User: What chemical problem does this site pose for a binder?

Reply: The target, an FCP1 homology domain-containing protein from a viral metagenome, presents helices rich in acidic side chains beside a short strand and loops bearing hydrophobic groups. A binder must replace the water around those charges with suitable partners while fitting the nonpolar patches. All structures and outcomes here are computed predictions, not assay measurements.

User: These are the sequences, with the nanobody numbered sequentially.

Target: MEAIVRSKHTGMTIYVDVDRTLCTFKHVNGRKTAIPNRDVIARVNKLYDDGNTIVIYTARGRTNGKGYKELTERQLEEWGVLYHSIDYDKPLWDLLIDDKVINVYHWMQGMELPDVNMETPNASQEL

Starting nanobody: QVQLVESGGGLVQAGGSLRLSCTASGYTGSFVRMAWYRQAPGKERELVAAISIGGNTYYADSVKGRFTISRDNTKNTVSLQMDSLKPEDTAVYYCNAIRPNYELSRQEQFWGQGTQVTVSS

Folding the sequences together gives this model.
């Protein structure tokens, strides 16, 4: 018998963007500089520590010049972001509509993560 | 082959202190984070304290002000000074370390075997 109340967000695979999610941008001395978002980083690291798989999911493989892997991995290390792997081939879209998503700014404002553990849609939909 | 070895656990009276230490072998690079977790009987393993390669620290609310994490990067050692111990701190304490794998664009975790801390009232 299990006596522990488990976090409802454990055992999941979670994809996390970099730009405008784990960092913001500001101009410092005329140069666009990535500034870590410490609130979001702390939240992502808690999800990591709670036993979820964290995959960094970035369009930098499409938008940046050569050396983007070295830059990205240096930044994530400097910012203290924990992850299992990085997927550099995030598609470029303007808007994503999906049930398994949270807008990072709403998350920072107190919106709870979606509860995806209740959903078993695929094989059970046969009739 | 990375191995983490904890030491410093034991039995102590409430209000007492212990210092845990963990040394990594089989790796000469730097870990991006080292941490202490604990697991009491019938409870989930929980993060107690962590320290990044840059020296930034995290503490669980239940231990803030009583526990201090530190690391020695030249020896790949992480320590946890535990002061003002309470019976609620009784648990197996596990060392954890994370290193980068740049060839695979991954981070890899390593765990020690654990050391028992028992705080009697």
């Amino acid at each position: 018998m299990e006596a522990i109340v488990r976090s409802k967000h454990t055992g999941m695979t979670i994809y996390v963007d970099v730009d405008r999610t784990l960092c913001t941008f500001k101009h410092v001395n005329g140069r666009k500089t990535a500034i870590p978002n410490r609130d979001v980083i702390a939240r992502v690291n808690k999800l990591y520590d709670d036993g979820n798989t964290i995959v960094i999911y970035t369009a930098r493989g499409r938008t940046n010049g050569k050396g983007y892997k070295e830059l990205t991995e240096r930044q994530l290390e400097e910012w203290g972001v924990l992850y299992h792997s990085i997927d550099y081939d995030k598609p470029l879209w303007d808007l994503l509509i999906d049930d398994k998503v949270i807008n990072v700014y709403h998350w920072m404002q107190g919106m709870e993560l979606p509860d995806v553990n209740m959903e078993t849609p695929n094989a059970s939909q046969e009739l | 082959q990375v191995q983490l070895v904890e030491s410093g656990g034991g039995l102590v009276q409430a209000g007492g202190s212990l210092r845990l230490s963990c040394t990594a072998s089989g790796y000469t690079g730097s870990f991006v984070r080292m941490a202490w977790y604990r697991q009491a009987p019938g409870k989930e393993r929980e993060l107690v304290a962590a320290i990044s390669i840059g020296g930034n620290t995290y503490y669980a609310d239940s231990v803030k002000g009583r526990f201090t994490i530190s690391r020695d990067n030249t020896k790949n050692t992480v320590s946890l000074q535990m002061d003002s111990l309470k019976p609620e701190d009784t648990a197996v304490y596990y060392c954890n370390a994370i290193r980068p794998n740049y060839e695979l664009s991954r981070q890899e975790q390593f765990w020690g075997q654990g050391t028992q801390v028992t705080v009697s009232s």

Could the binder swaps I53K and S105H cost it some predicted grip?

Reply: No, the modelled grip tightens, and this mutant becomes the running best. I53 only grazes target E77, whereas K53 forms a salt bridge with it. H105 keeps serine's hydrogen bonds to target E73 and the I86 backbone, and adds packing against E73 and Y88. Either swap could be responsible.

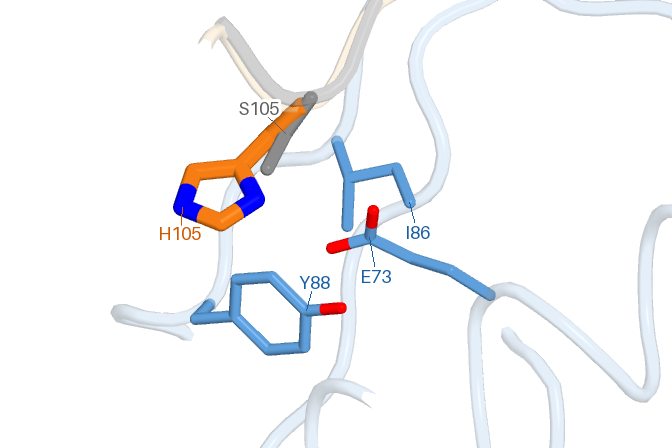
S105H beside target E73, I86 and Y88, with the old side chain gray, the new one orange and target residues blue. Here and below, any dashes link polar atoms that lie close in one sampled model; only those that persist from model to model count as bonds in the text.

User: Tell me plainly whether S30G, R33D and Y102F help or harm predicted binding.

Reply: They harm it badly, leaving no reliable modelled pose. S30 has no steady contact to lose, but D33 puts an acid where arginine pairs with target D49, plausibly repelling it. F102 also lacks the hydroxyl that bonds to target E77.

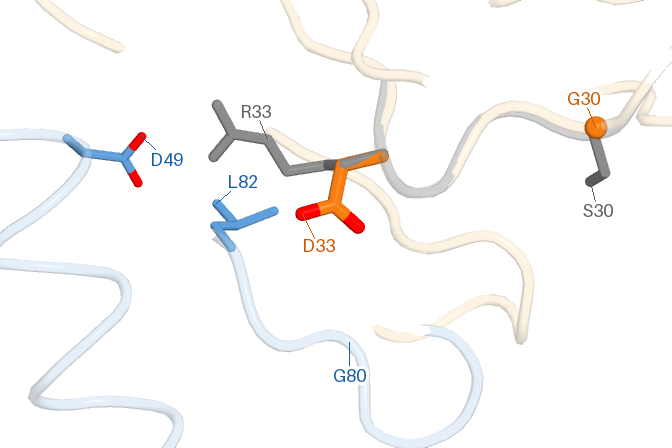
R33D and S30G overlaid on the earlier pose, near target D49, G80 and L82.

User: Tell me what R33Q with K53R does to computed affinity.

Reply: It lowers it sharply, and the placement becomes uncertain. R53 stays positive, while Q33 gives up both charge and reach near target D49 and L82. That makes Q33 the likelier cause, though neither is tested alone.

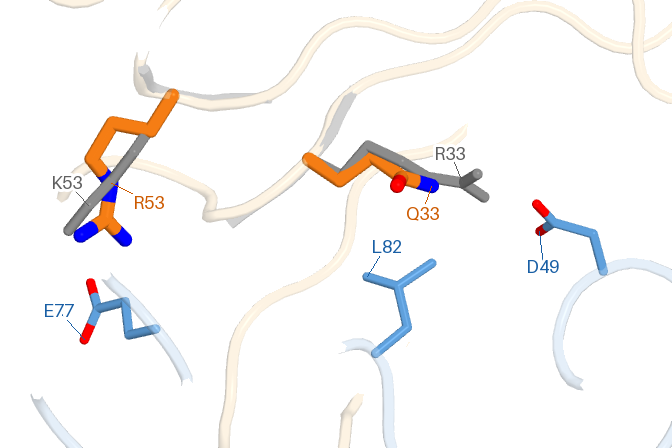
R33Q and K53R overlaid on the earlier pose, near target D49, E77 and L82.

User: Sort I98Y with Y102F by prediction: stronger binder, weaker binder or no change.

Reply: No real predicted change, so the running best stays. Y98 rests on target Y48 and L82 as isoleucine does, while F102 keeps touching target E73 but loses the E77 hydrogen bond. The pose shifts, trading contacts such as binder R33's salt bridge for others, so that bridge seems dispensable.

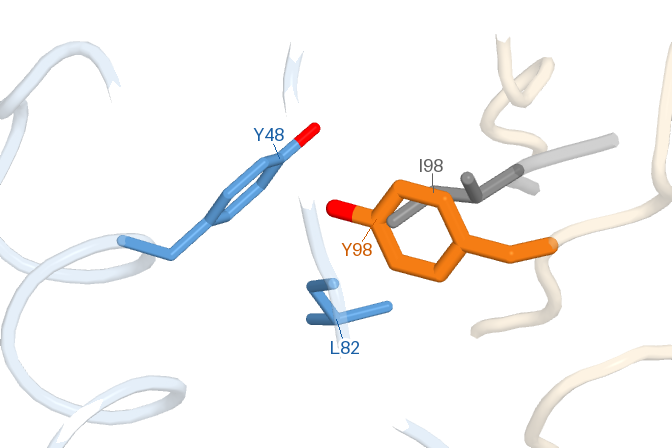
I98Y against target Y48 and L82.

User: What happens to modelled binding with V32L and H105T?

Reply: It probably deteriorates greatly, with no dependable pose. Binder V32 sits against target E77, where leucine may be too large. Threonine lacks the ring that H105 lays against target E73 and Y88.

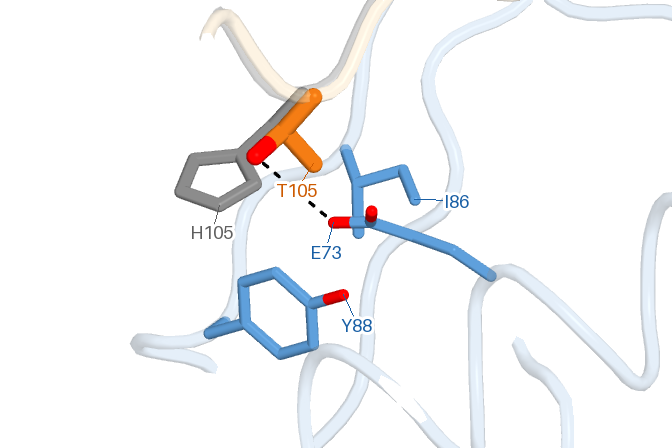
H105T near target E73, I86 and Y88.

User: Could V32D, Q107L and Q109L loosen the predicted grip?

Reply: Yes, it is predicted to loosen drastically, with no clear docking. D32 brings negative charge toward target E77. The leucines cannot make the side-chain hydrogen bonds that Q107 gives the target's V81 and Y83 backbone, or Q109 gives Y48.

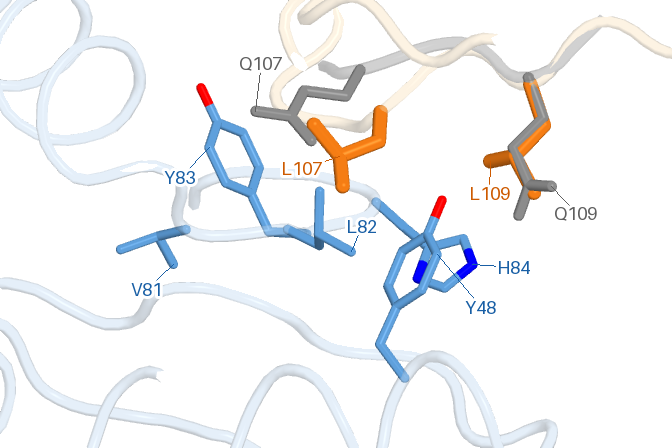
Q107L and Q109L overlaid on the earlier pose, near target Y48, V81, Y83 and H84.

User: Do P100K, H105S and Q109N help or harm in the model?

Reply: They harm predicted binding considerably. P100 scarcely meets the target, while K100 gains a salt bridge to E73, and N109 still bonds to target Y48. However, S105 loses the target's I86 backbone bond and Y88 packing. Removing proline may also loosen CDR3, offsetting the new charge pair.

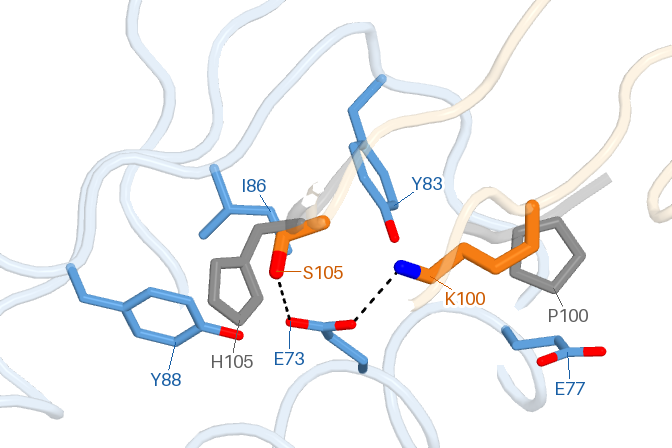
H105S and P100K near target E73, Y83, I86 and Y88.

User: What do R33N, Y102S and H105F do to expected affinity?

Reply: They lower it steeply, and no convincing pose emerges. N33 and S102 are probably too short for their predecessors' contacts with target D49, L82 and E77. F105 keeps a ring but cannot hydrogen-bond to target E73 through it.

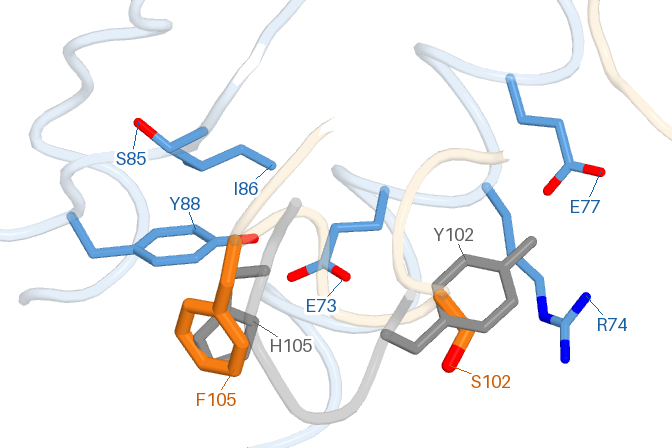
H105F and Y102S overlaid on the earlier pose, near target E73, E77, I86 and Y88.

User: Which predicted bin takes V32L, H105S and Q107N: stronger, weaker or unchanged?

Reply: Much weaker, by prediction, with no settled pose. Leucine may again crowd target E77, serine removes the ring beside target Y88, and asparagine shortens the reach toward the target's V81 backbone.

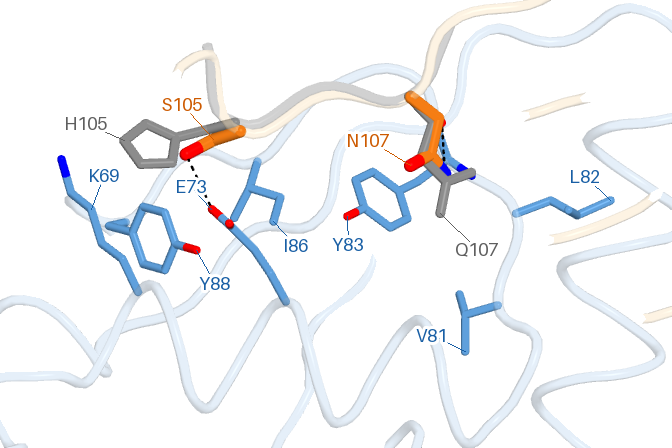
H105S and Q107N near target E73, V81, Y83 and Y88.

User: How does modelled binding respond to V32A, Y102R and R106Q?

Reply: It probably improves, and all three carry forward. R102 replaces tyrosine's hydrogen bond to target E77 with a salt bridge, which suits this acidic helix. A32 still touches E77, and Q106 adds target H84 to its S85 contact. Elsewhere, binder E44 pairs with target K8 and binder S52 bonds to the target's E78 backbone, while binder R33 loses its bridge. The credit cannot be divided.

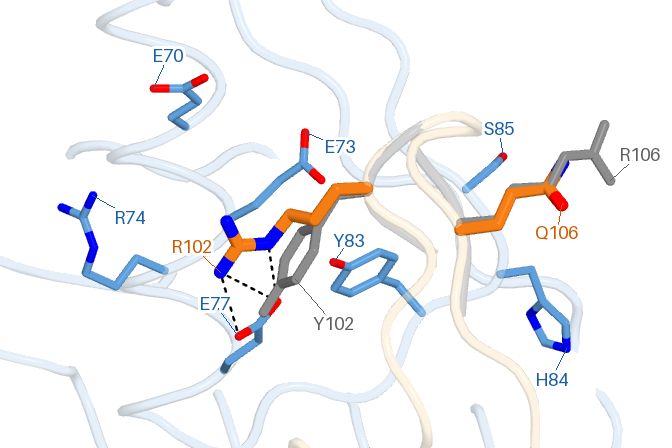
Y102R and R106Q near target E73, E77, H84 and S85.

User: Could S52V, T57A and H105L cost some modelled grip?

Reply: Yes, the predicted loss is large. V52 has no hydroxyl for the target's E78 backbone. L105 keeps the target's I86 backbone bond and Y88 packing but loses E73. T57 only brushes target R38, so the two lost hydrogen bonds seem more important.

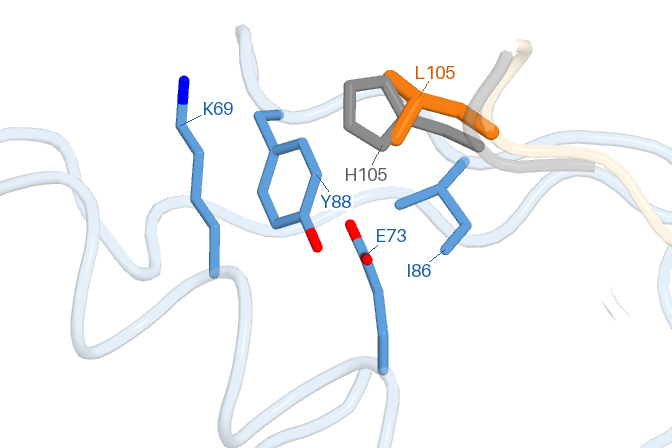
H105L near target E73, I86 and Y88.

User: Plainly, are N56Y and N101Y predicted to help or harm?

Reply: They help in the model, giving a new running best. Y56 exchanges asparagine's hydrogen bond to the target's E78 backbone for broad packing across P36, R38, E78 and W79. Binder Y58 also settles against target R38 and I41. Y101 makes no steady contact, so I infer that Y56 contributes more.

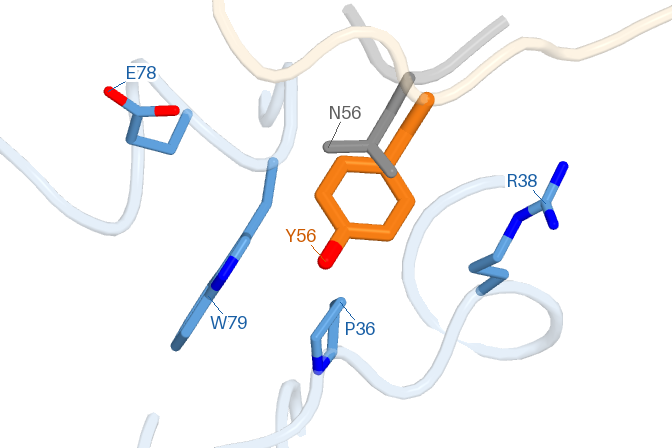
N56Y against target P36, R38, E78 and W79.

User: Tell me what G54N with Y58A does to predicted affinity.

Reply: It lowers it greatly. A58 loses the ring's packing on target R38 and I41 and its hydrogen bond to the W79 backbone. N54 still bonds to the target's E78 backbone, but glycine's backbone pairing is gone, and binder S52 lets go too. CDR2 appears to work as a unit.

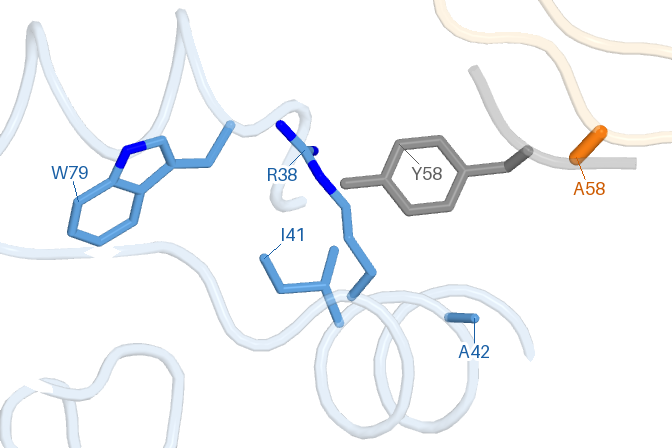
Y58A near target R38, I41 and W79.

User: Sort K53I, R102Y and H105S: stronger, weaker or unchanged in prediction?

Reply: About unchanged in prediction, and none is kept. These returns to starting residues remove both salt bridges to target E77 and position 105's steady contacts. I53 and Y102 instead lean on target E78 and E77, and binder Y101 now engages target E73, E77 and Y83, which may compensate.

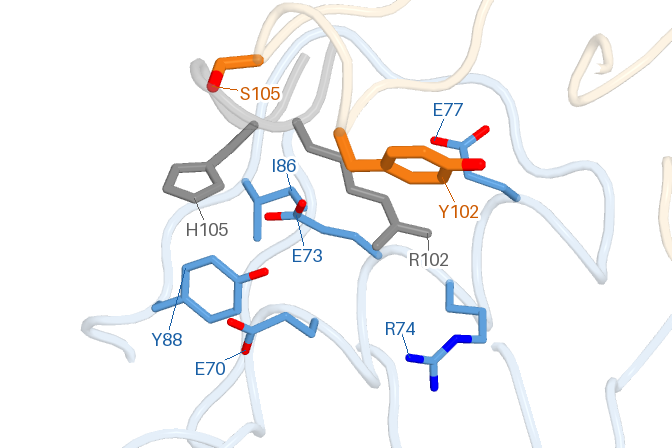
H105S and R102Y near target E73, E77, I86 and Y88.

User: What happens to computed binding with S52D and T57Q?

Reply: It probably deteriorates severely. D52 loses serine's hold on target E78 and W79, perhaps because an acid is unwelcome beside glutamates and backbone carbonyls. Q57 loses threonine's backbone bond to target R38, and neighbouring CDR2 contacts slip.

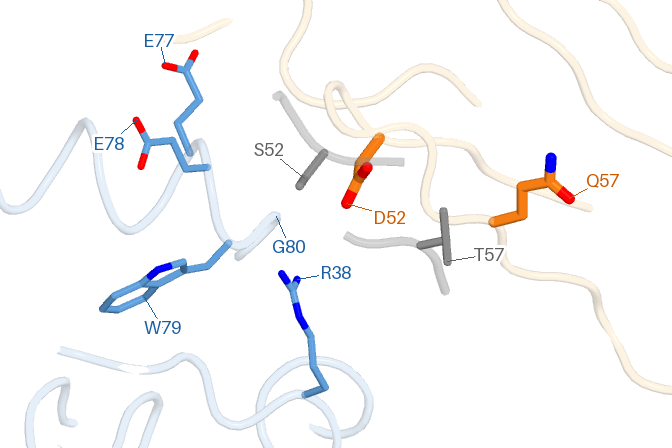
S52D and T57Q near target R38, E78, W79 and G80.

User: Could A32L with R102L weaken the predicted grip?

Reply: Yes, it weakens drastically in the model, leaving no trustworthy pose. Both positions face target E77, so the swaps add nonpolar bulk there and remove a charge partner. Every L32 mutant so far fares badly, which suggests crowding.

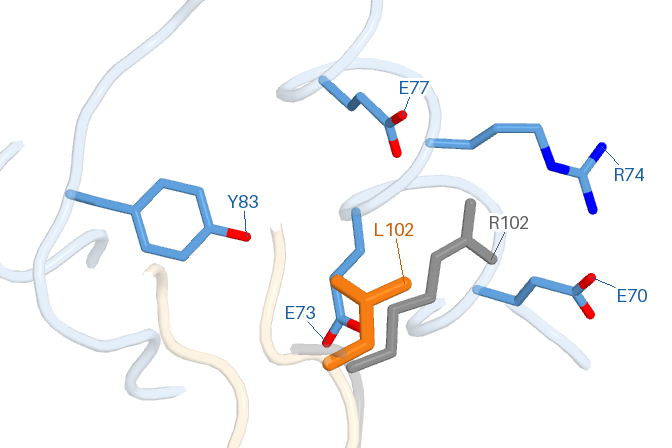
R102L near target E73, R74 and E77.

User: Do R102Y, Q106M and Q107N help or harm modelled binding?

Reply: They harm it, a clear but not drastic predicted drop. Y102 gives up the bridge to target E77, and M106 leaves target S85. The shorter N107 still reaches the target's Y83 backbone but no longer V81.

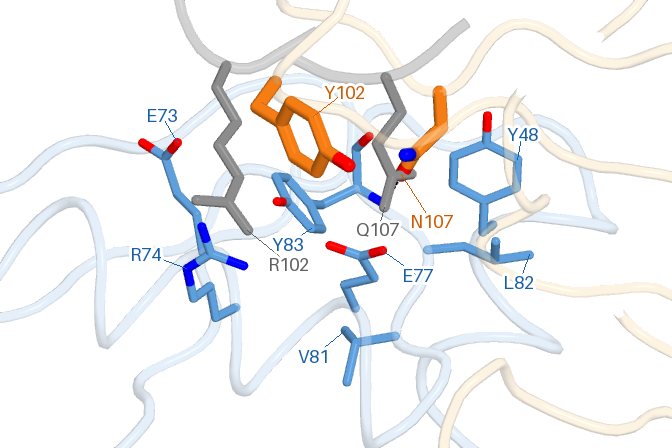
Q107N and R102Y near target E73, E77, V81 and Y83.

User: What do A32P and Y56N do to computed affinity?

Reply: They lower it substantially. P32 touches target E77 as alanine does, though it may strain CDR1. N56 only skims target R38, E78 and W79, and binder Y58 loses its contacts too, suggesting that the two tyrosines support each other.

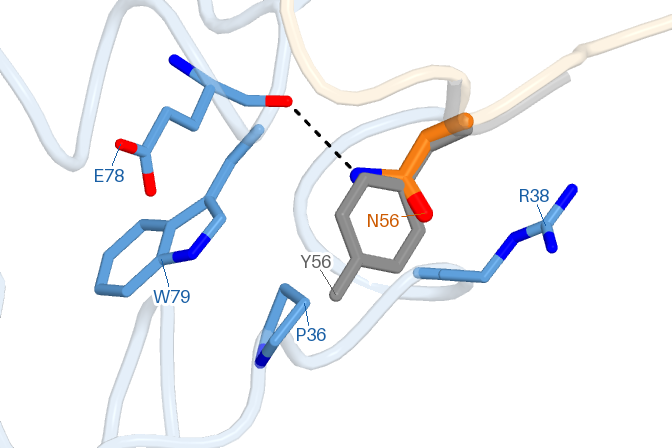
Y56N near target P36, R38, E78 and W79.

User: Which design is best overall?

Reply: The one carrying V32A, I53K, N56Y, N101Y, Y102R, S105H and R106Q. It is predicted to bind far better than the start, with a confidently modelled interface.

Final nanobody: QVQLVESGGGLVQAGGSLRLSCTASGYTGSFARMAWYRQAPGKERELVAAISKGGYTYYADSVKGRFTISRDNTKNTVSLQMDSLKPEDTAVYYCNAIRPYRELHQQEQFWGQGTQVTVSS

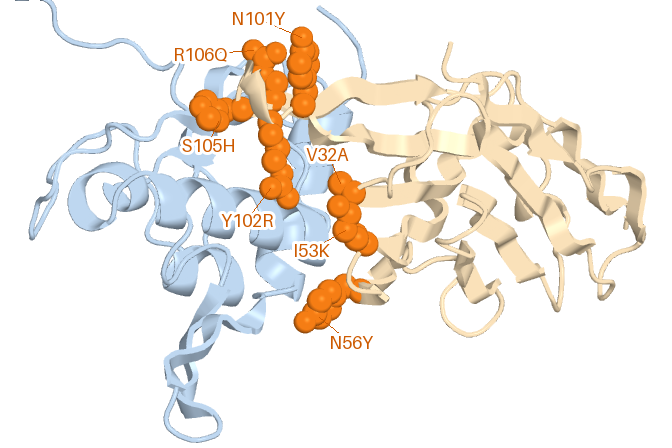
The final complex, target pale blue and binder pale orange, with side chains that differ from the start as orange spheres.

User: What does this target want from a binder?

Reply: The predictions favor tyrosines at binder 56 and 58, covering the target's R38 and W79 patch, with small S52 and G54 bonding to its E78 backbone. They favor positive K53 and R102 at target E77, and a polar ring, H105, at target E73 and Y88, although other contacts can apparently substitute for these three. Binder Q107 offers the reach to bond to the target's V81 and Y83 backbone, and R33 seems worth keeping against target L82.

They disfavor acids at binder 32, 33 and 52, leucine at 32, shrinking either CDR2 tyrosine, and replacing hydrogen-bonding side chains at 52, 105 or 107 with nonpolar ones. Every mutant combines swaps, so these preferences remain inferences.